Tuning a minibinder against a bacterial protein tyrosine phosphatase

A tyrosine sits on a loop at the site where a small helical binder meets its target, a bacterial protein tyrosine phosphatase. The site also offers leucines and an isoleucine on other loops, and a strand bearing an arginine and a serine. All structures and binding effects described here are computed, with none measured.

Target sequence: MELTAPYDNPYQGDTARVLFVCSVGLLRSPTAAAYFSGQGYNTRSCGSSVGMALIPISANLIEWAHQIVFMRYENKRETLALFQESDTVRDAIERKSVVFGIEDDFNYMQPELISELESCKHKLISVSRS

Starting binder, 68 residues: QKLSEKEIEELVKEARKLFEKILEAGDEEFAQYLHEAIIEALGYNSASEFRKELKYYLEYGEEYLKRQ

Structure prediction before any mutation:
């Protein structure tokens, strides 16, 4: 039996909430979410191809996030197109987002993908927002 | 024996229907948990092991929804 020591409290109000977005949400954005969660971020993942993704990007996820990370610029363009009818959501995407520029040719948790993610770490907001 | 990308896409099609239900119920936290569990299962070396794990998580998710 695994008795877990005290949990980190992920809902302390200053923990950065970061949403990672790739095309279908199966490989790159879950890898990013897992990797940076291990560094103290409160992370979620999703996909910008809403017909293919298990968890498509949504207004709720955009609102939840302090920062939105798109793996490629195409993911940001697809997301902006989804919210053509909401200037408020589009403004939030522009204000909250960065693009890592990581190509769609890596497997889940592949070491080369981890290296690419680490090289982009400087683009993330601080783990503690206060 | 690893699954091809096309085989993975076919296997997760049914998962999309379940995820749609979970998200329509507004339960983003459970959706993120189940998503992570399925992705971790995909990292196994065996196609037959992934198929078994996926079936388990889909049944688990359906049972979860019945209790909401």
């Amino acid at each position: 039996m695994e008795l877990t020591a005290p949990y980190d409290n992920p809902y302390q109000g200053d923990t950065a909430r970061v949403l990672f977005v790739c095309s279908v949400g199966l490989l790159r954005s879950p890898t990013a979410a897992a990797y940076f969660s291990g560094q103290g971020y409160n992370t979620r993942s999703c996909g910008s191809s809403v017909g293919m993704a298990l968890i498509p990007i949504s207004a709720n996820l955009i609102e939840w996030a302090h920062q939105i990370v798109f793996m490629r610029y195409e993911n940001k363009r697809e997301t902006l197109a989804l919210f053509q009818e909401s200037d408020t959501v589009r403004d939030a995407i522009e204000r909250k987002s960065v693009v890592f520029g990581i190509e769609d040719d890596f497997n889940y948790m592949q070491p080369e993908l981890i290296s690419e993610l680490e090289s982009c770490k400087h683009k993330l907001i601080s783990v503690s927002r206060s | 024996q690893k699954l091809s990308e096309k085989e993975i896409e076919e296997l997760v099609k049914e998962a999309r229907k379940l995820f749609e239900k979970i998200l329509e119920a507004g339960d983003e936290e459970f959706a993120q948990y189940l998503h992570e569990a399925i992705i971790e299962a995909l990292g196994y070396n065996s196609a037959s092991e992934f198929r078994k794990e996926l079936k388990y998580y889909l049944e688990y998710g359906e049972e979860y929804l019945k209790r909401q």

At the start, the binder's first helix lays R16 and F19 against the target loop holding M52, L54 and I55. Its second helix runs from target R44 and L61, past S45, to L26, P30 and Y108. Each mutant is made from the running best, initially this design, and compared with it.

The first mutant is A15L+H35W. Binder A15, on the first helix, grazes target L54. H35, on the second, hydrogen-bonds to target S45 and the G25 backbone and rests against L54 and I55. The predicted effect on target engagement is a large reduction. No reliable pose emerges, perhaps because one or both larger side chains lack room.

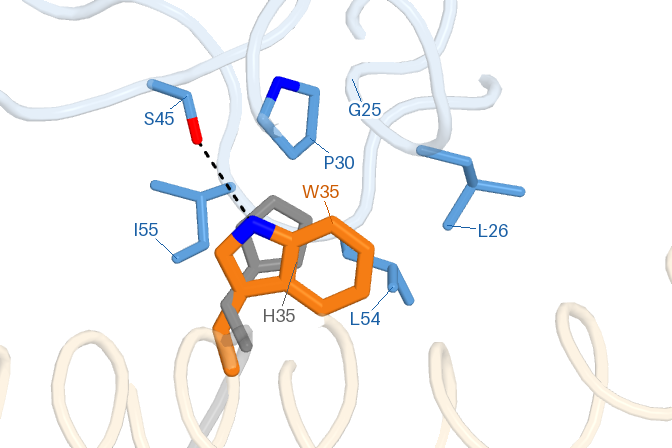
Binder H35W, with the old side chain gray, the new one orange, and target residues including G25, S45, L54 and I55 blue. Only one of the repeated predictions is pictured each time, with dashes for its possible hydrogen bonds; the text goes by what most predictions agree on, which may be fewer bonds.

E5K+H35Q replaces the same histidine along with binder E5, a first-helix residue with no lasting target contact. Here the pair raises predicted binding and becomes the running best. K5 forms a salt bridge with target D104, while Q35 hydrogen-bonds to the side chain and backbone of target S45 and touches I55. Either the new charge pairing or the flexible amide could be responsible.

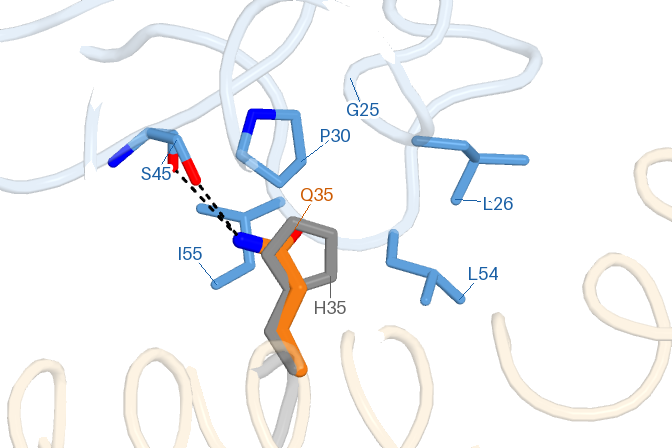
Binder H35Q among target G25, S45, L54 and I55.

E36Q+I39V alters the second helix, where binder E36 has no steady partner and I39 sits against target L26, P30 and Y108. The prediction flags an affinity gain, and both replacements are carried forward. V39 keeps the same neighbours, and Q36 hydrogen-bonds to target Y108. A neutral amide may suit this largely nonpolar patch better than an acid, though the smaller valine could also contribute.

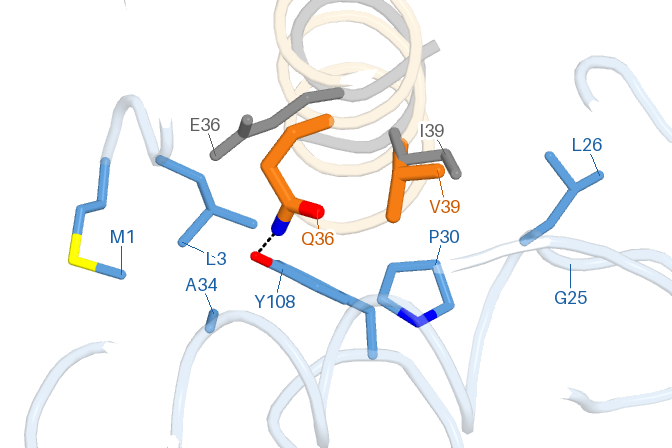
Binder I39V and E36Q beside target L26, P30, A34 and Y108.

E29N+Q32N lies earlier on that helix. Binder E29 brushes target N9 and R44, while Q32 lies against R44 and I55 and hydrogen-bonds to the S45 backbone. Modelled engagement is reduced relative to the running best. N29 gains a hydrogen bond to target R44, but N32 hardly reaches its partners. Binder E28 also loses target L61, and Q36 its bond to Y108. Asparagine, one carbon shorter than glutamine, is plausibly too short at position 32.

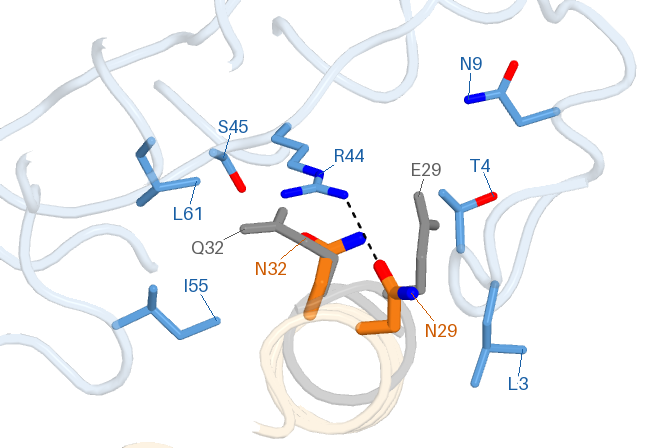
Binder Q32N and E29N near target N9, R44, S45 and I55.

A31R+Y44Q changes two more second-helix residues: A31, which touches target I55, and Y44, which skims target Y108 and M109. Here predicted binding falls sharply. R31 still meets target I55, but binder Q32 no longer does, and Q44 has no stable contact. A long, charged side chain may crowd the hydrophobic surface that alanine covers.

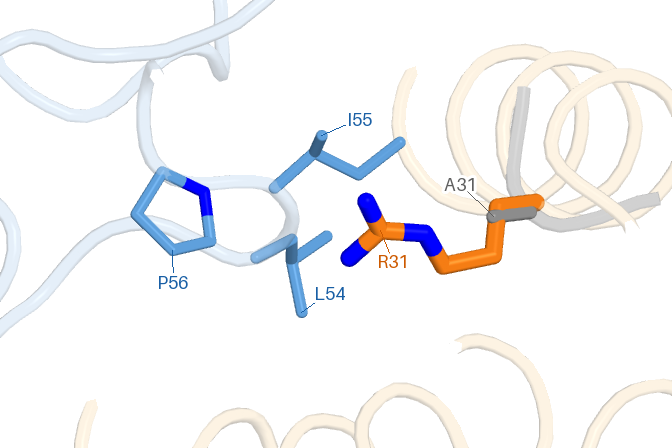
Binder A31R next to target L54, I55 and P56.

In E28W+E29K, binder E28 starts out against target R44 and L61, with E29 lightly touching N9 and R44. The calculation flags a large affinity loss. W28 keeps both neighbours and adds target I55, while K29 finds no steady partner. Swapping two acids for a bulky ring and a positive charge near target R44 may cost more than the added packing returns.

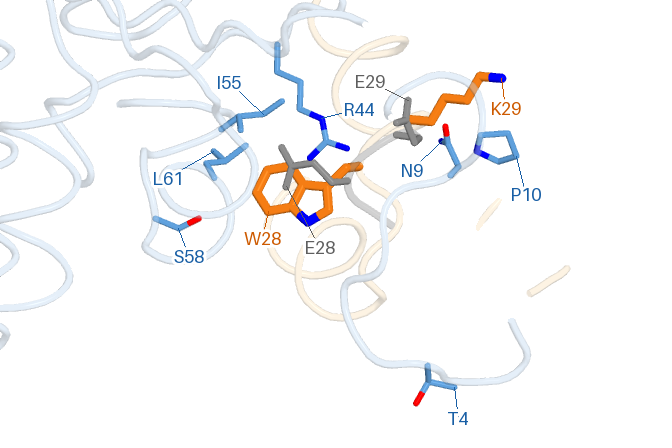
Binder E28W and E29K with target N9, R44, I55 and L61.

R16L+Q32E spans both interface helices. Binder R16 hydrogen-bonds to the target G51 backbone and leans on M52, while Q32 holds the target S45 backbone beside R44 and I55. The expected effect on engagement is a steep decline, and the complex cannot be placed with confidence. One possible cause is that charged glutamate cannot donate a hydrogen bond as glutamine does.

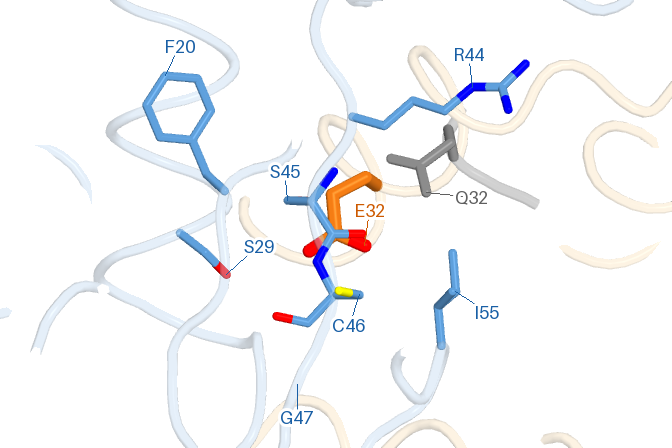
Binder Q32E, laid onto the earlier design's pose, near target R44, S45 and I55.

A15S+E40H replaces binder A15, just within reach of target L54, and E40, which rests on target Y108. Here predicted binding holds steady, so the running best stays. S15 remains marginal, H40 meets target P6, and binder Q36 picks up contacts with target Y7 and P30, including a backbone hydrogen bond to the latter. The new contacts may simply offset the old one.

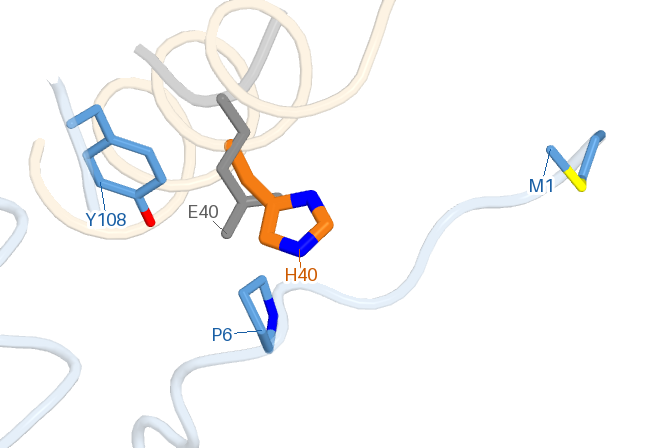
Binder E40H with target M1, P6 and Y108.

F19W+Q36F puts larger side chains at binder F19, which covers target L54 and I55, and Q36, which hydrogen-bonds to target Y108. The prediction points to a major affinity loss and gives no trustworthy pose. Tryptophan may overfill the space at the loop, and phenylalanine cannot keep the amide's hydrogen bond, but the two effects are not separated.

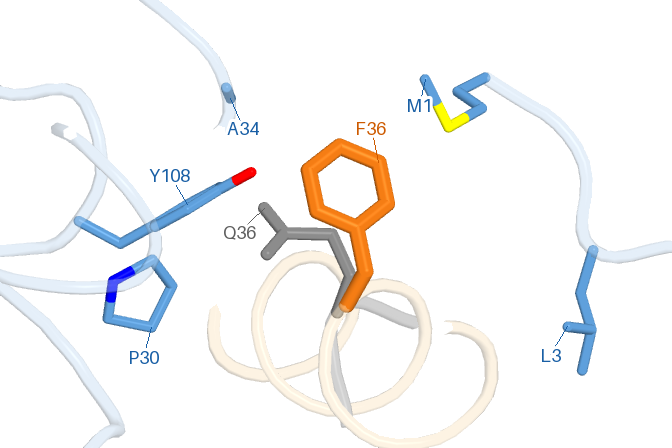
Binder Q36F near target P30, A34 and Y108.

F19E+Q32I changes the same phenylalanine over target L54 and I55, together with the glutamine bonded to the target S45 backbone. Computed engagement is far below the running best, with no dependable bound arrangement. Both changes are chemically suspect: one puts a charge against hydrocarbon side chains, and the other removes a hydrogen-bonding group.

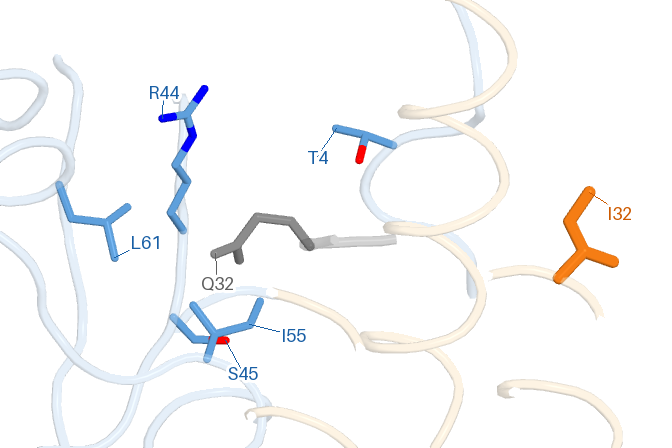
Binder Q32I, overlaid on the earlier design's pose, beside target R44, S45 and I55.

R16Q+Y60E takes binder R16, in contact with target G51 and M52, and Y60, a third-helix residue with no regular target contact. Here expected binding is about level, and neither replacement is kept. Q16 hydrogen-bonds to the backbone of target G51, M52 and A53 and still touches M52, while E60 stays unengaged. An amide seems able to serve this loop without arginine's charge.

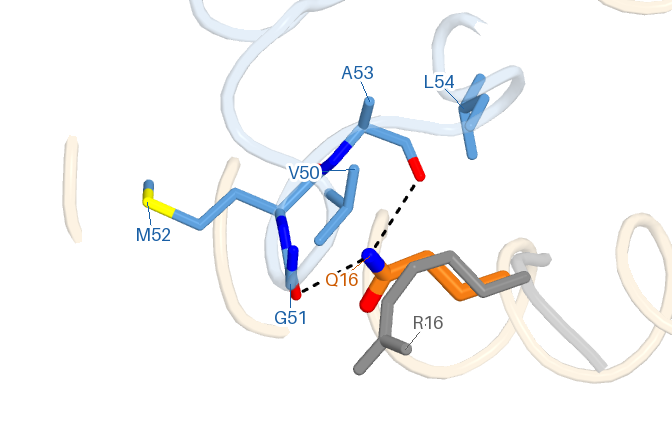
Binder R16Q along target G51, M52 and A53.

F19Y+L23Y changes first-helix neighbours that both touch target I55, with binder F19 also meeting L54. The model flags a severe affinity loss and cannot settle on a pose. A hydroxyl at position 19 or a larger ring at 23 might disturb close hydrophobic packing around this loop.

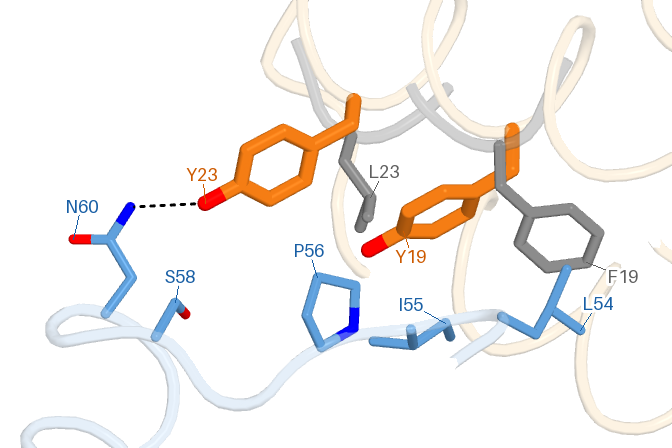
Binder F19Y and L23Y around target L54, I55 and P56.

Y44L+Y64H replaces binder Y44, at the fringe of target Y108 and M109, and Y64, which has no steady contact from the third helix. Predicted engagement is comparable to the running best, which remains in place. Neither new residue holds on to the target, suggesting that these tyrosines contribute little to the interface.

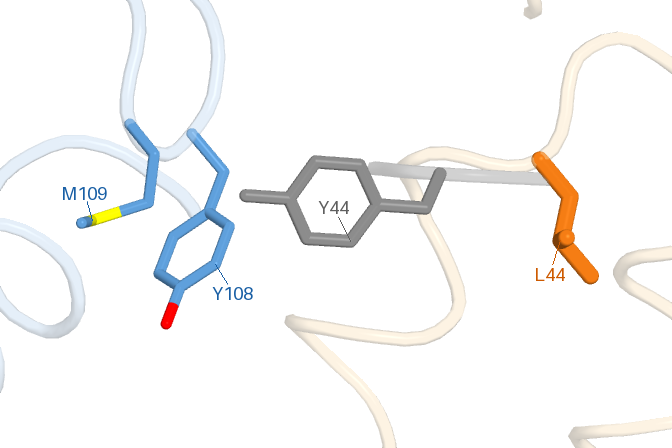
Binder Y44L near target Y108 and M109.

E29D+Y64W pairs a change at that same third-helix position with a shorter acid at binder 29, where glutamate grazes target N9 and R44. Here computed binding is essentially unchanged, and the mutant is set aside. D29 makes a salt bridge with target R44, and W64 has no lasting partner. The bridge may be worth little because water competes for both charges.

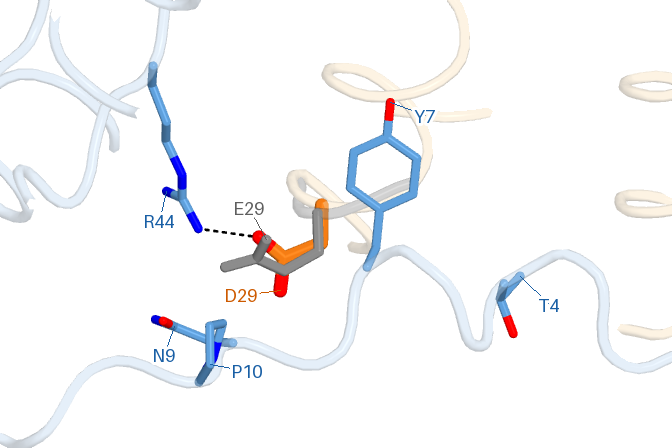
Binder E29D with target Y7, N9 and R44.

L23N+E28L involves binder L23, against target I55, and E28, against target R44 and L61. The prediction signals a loss of affinity. N23 trades its packing for a hydrogen bond to the target L54 backbone, and L28 keeps L61 but lets go of R44. The new bond apparently does not repay the contacts given up.

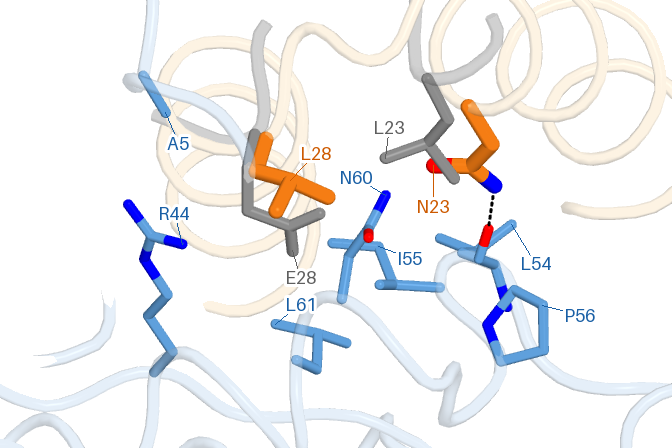
Binder E28L and L23N among target R44, L54, I55 and L61.

E9Q+R16N changes two first-helix residues that touch target M52, with binder R16 also bonded to the G51 backbone. Modelled engagement is similar to the running best, which is retained. Q9 stays on target M52, whereas N16 only brushes A53 and L54. The backbone bond from position 16 therefore looks dispensable.

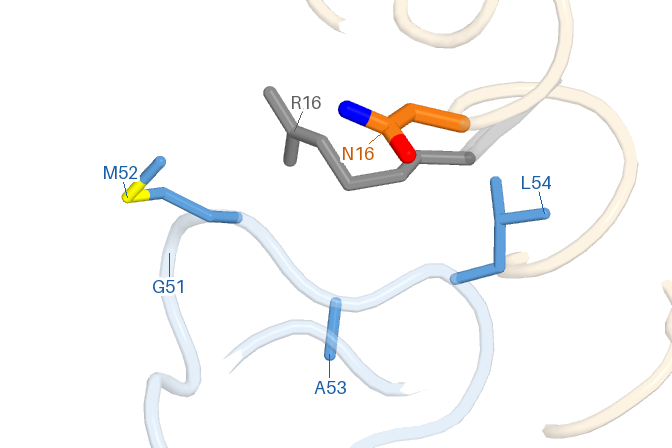
Binder R16N beside target G51, M52, A53 and L54.

Q35L+L42A returns to the second helix, where binder Q35 hydrogen-bonds to target S45 and touches I55, and L42 skims target L26. Here predicted binding rises, making this the running best. L35 nestles against target L54 and I55, and A42 has no steady contact. Binder A15 now packs against target L54, and K5 against L27 and D104, though Q32 leaves I55. Hydrophobic fit at 35 may outweigh the lost hydrogen bonds, or trimming residue 42 may let the helices settle.

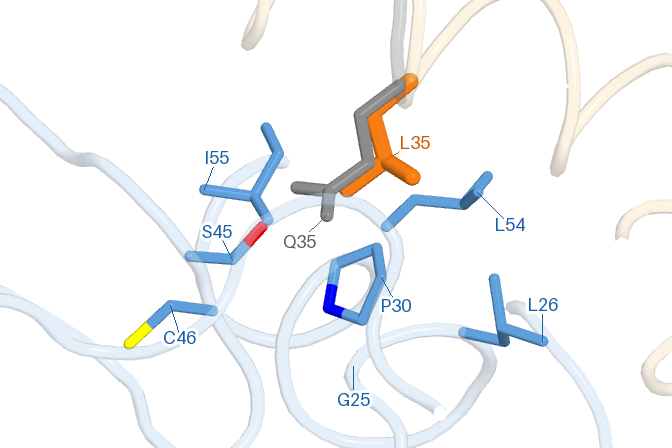
Binder Q35L among target G25, S45, L54 and I55.

I8Q+E29D alters two light contacts: binder I8, on the first helix, with target L26 and L27, and E29 with target R44. The calculation flags a large drop in affinity. Q8 only grazes target V24, L26 and L27, while D29 bridges to R44 but lies near the like charge of target D8. Binder R16 gains packing on target G51, and K5 loses L27 and D104. Since E29D was tolerated earlier, a polar residue beside the leucines is the likelier cause.

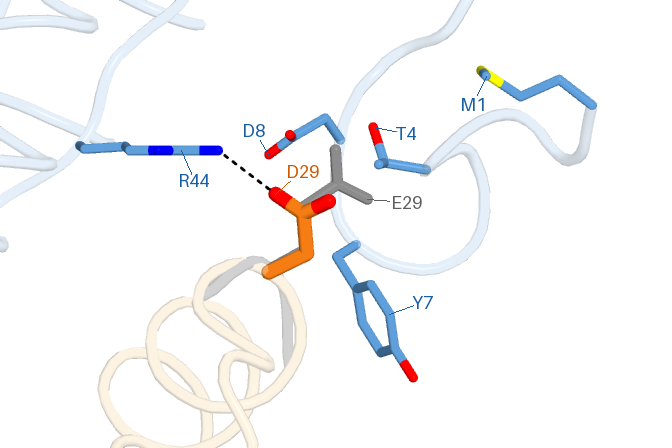
Binder E29D near target Y7, D8 and R44.

K17P+E29D again shortens the acid that brushes target R44, and replaces binder K17, a first-helix residue without a steady target partner. Predicted engagement is on a par with the running best, which stands. D29 bridges to target R44 and P17 stays unengaged. The backbone of binder Q1 hydrogen-bonds to target N107, and binder K2 and I8 meet target L27 and L26 respectively. K5 again loses its contacts, so that loss alone seems insufficient to explain the previous mutant.

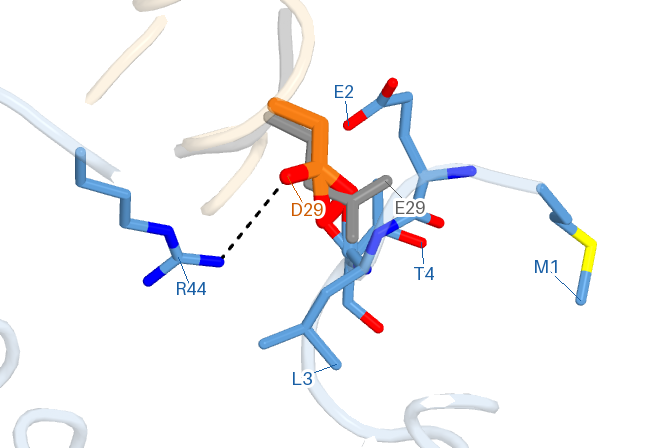
Binder E29D with target L3, T4 and R44.

The overall best is the starting binder with E5K+H35L+E36Q+I39V+L42A. It is predicted to bind far better than the start, with a confidently modelled interface.

Final sequence: QKLSKKEIEELVKEARKLFEKILEAGDEEFAQYLLQAIVEAAGYNSASEFRKELKYYLEYGEEYLKRQ

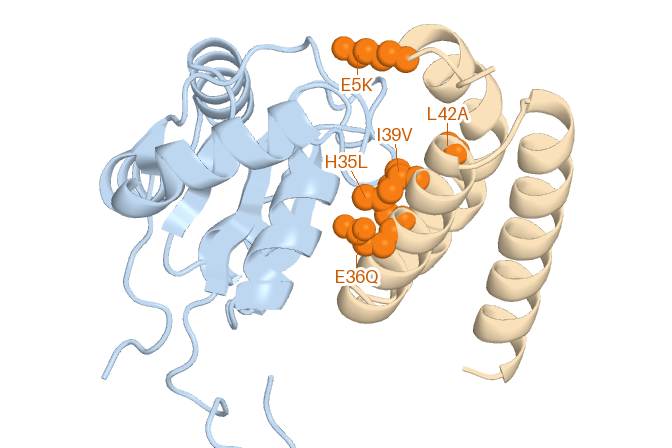
The whole final complex, with the target pale blue, the binder pale orange and side chains that differ from the start as orange spheres.

The predictions favor a closely fitted hydrophobic surface around target L54 and I55, supplied by binder A15, F19, L23, A31 and L35. Binder V12 and V39 extend it to target L26, with V39 also reaching P30 and Y108. Around this core they favor glutamine at binder 32 for the target S45 backbone, glutamine at 36 for Y108, and glutamate at 28 against R44 and L61. Lysine at binder 5 can pair with target D104, although that bridge does not appear essential. Binder positions 16, 29, 40, 44, 60 and 64 each accept at least one alternative with little predicted change.

The changes to avoid are added bulk or charge in the core, loss of the glutamine at binder 32, removal of both acids near target R44, and probably a polar residue at binder 8. All replacements came in pairs, so these preferences are inferences. Together they suggest that this target wants snug nonpolar side chains on its loops, bordered by amides long enough to reach their partners.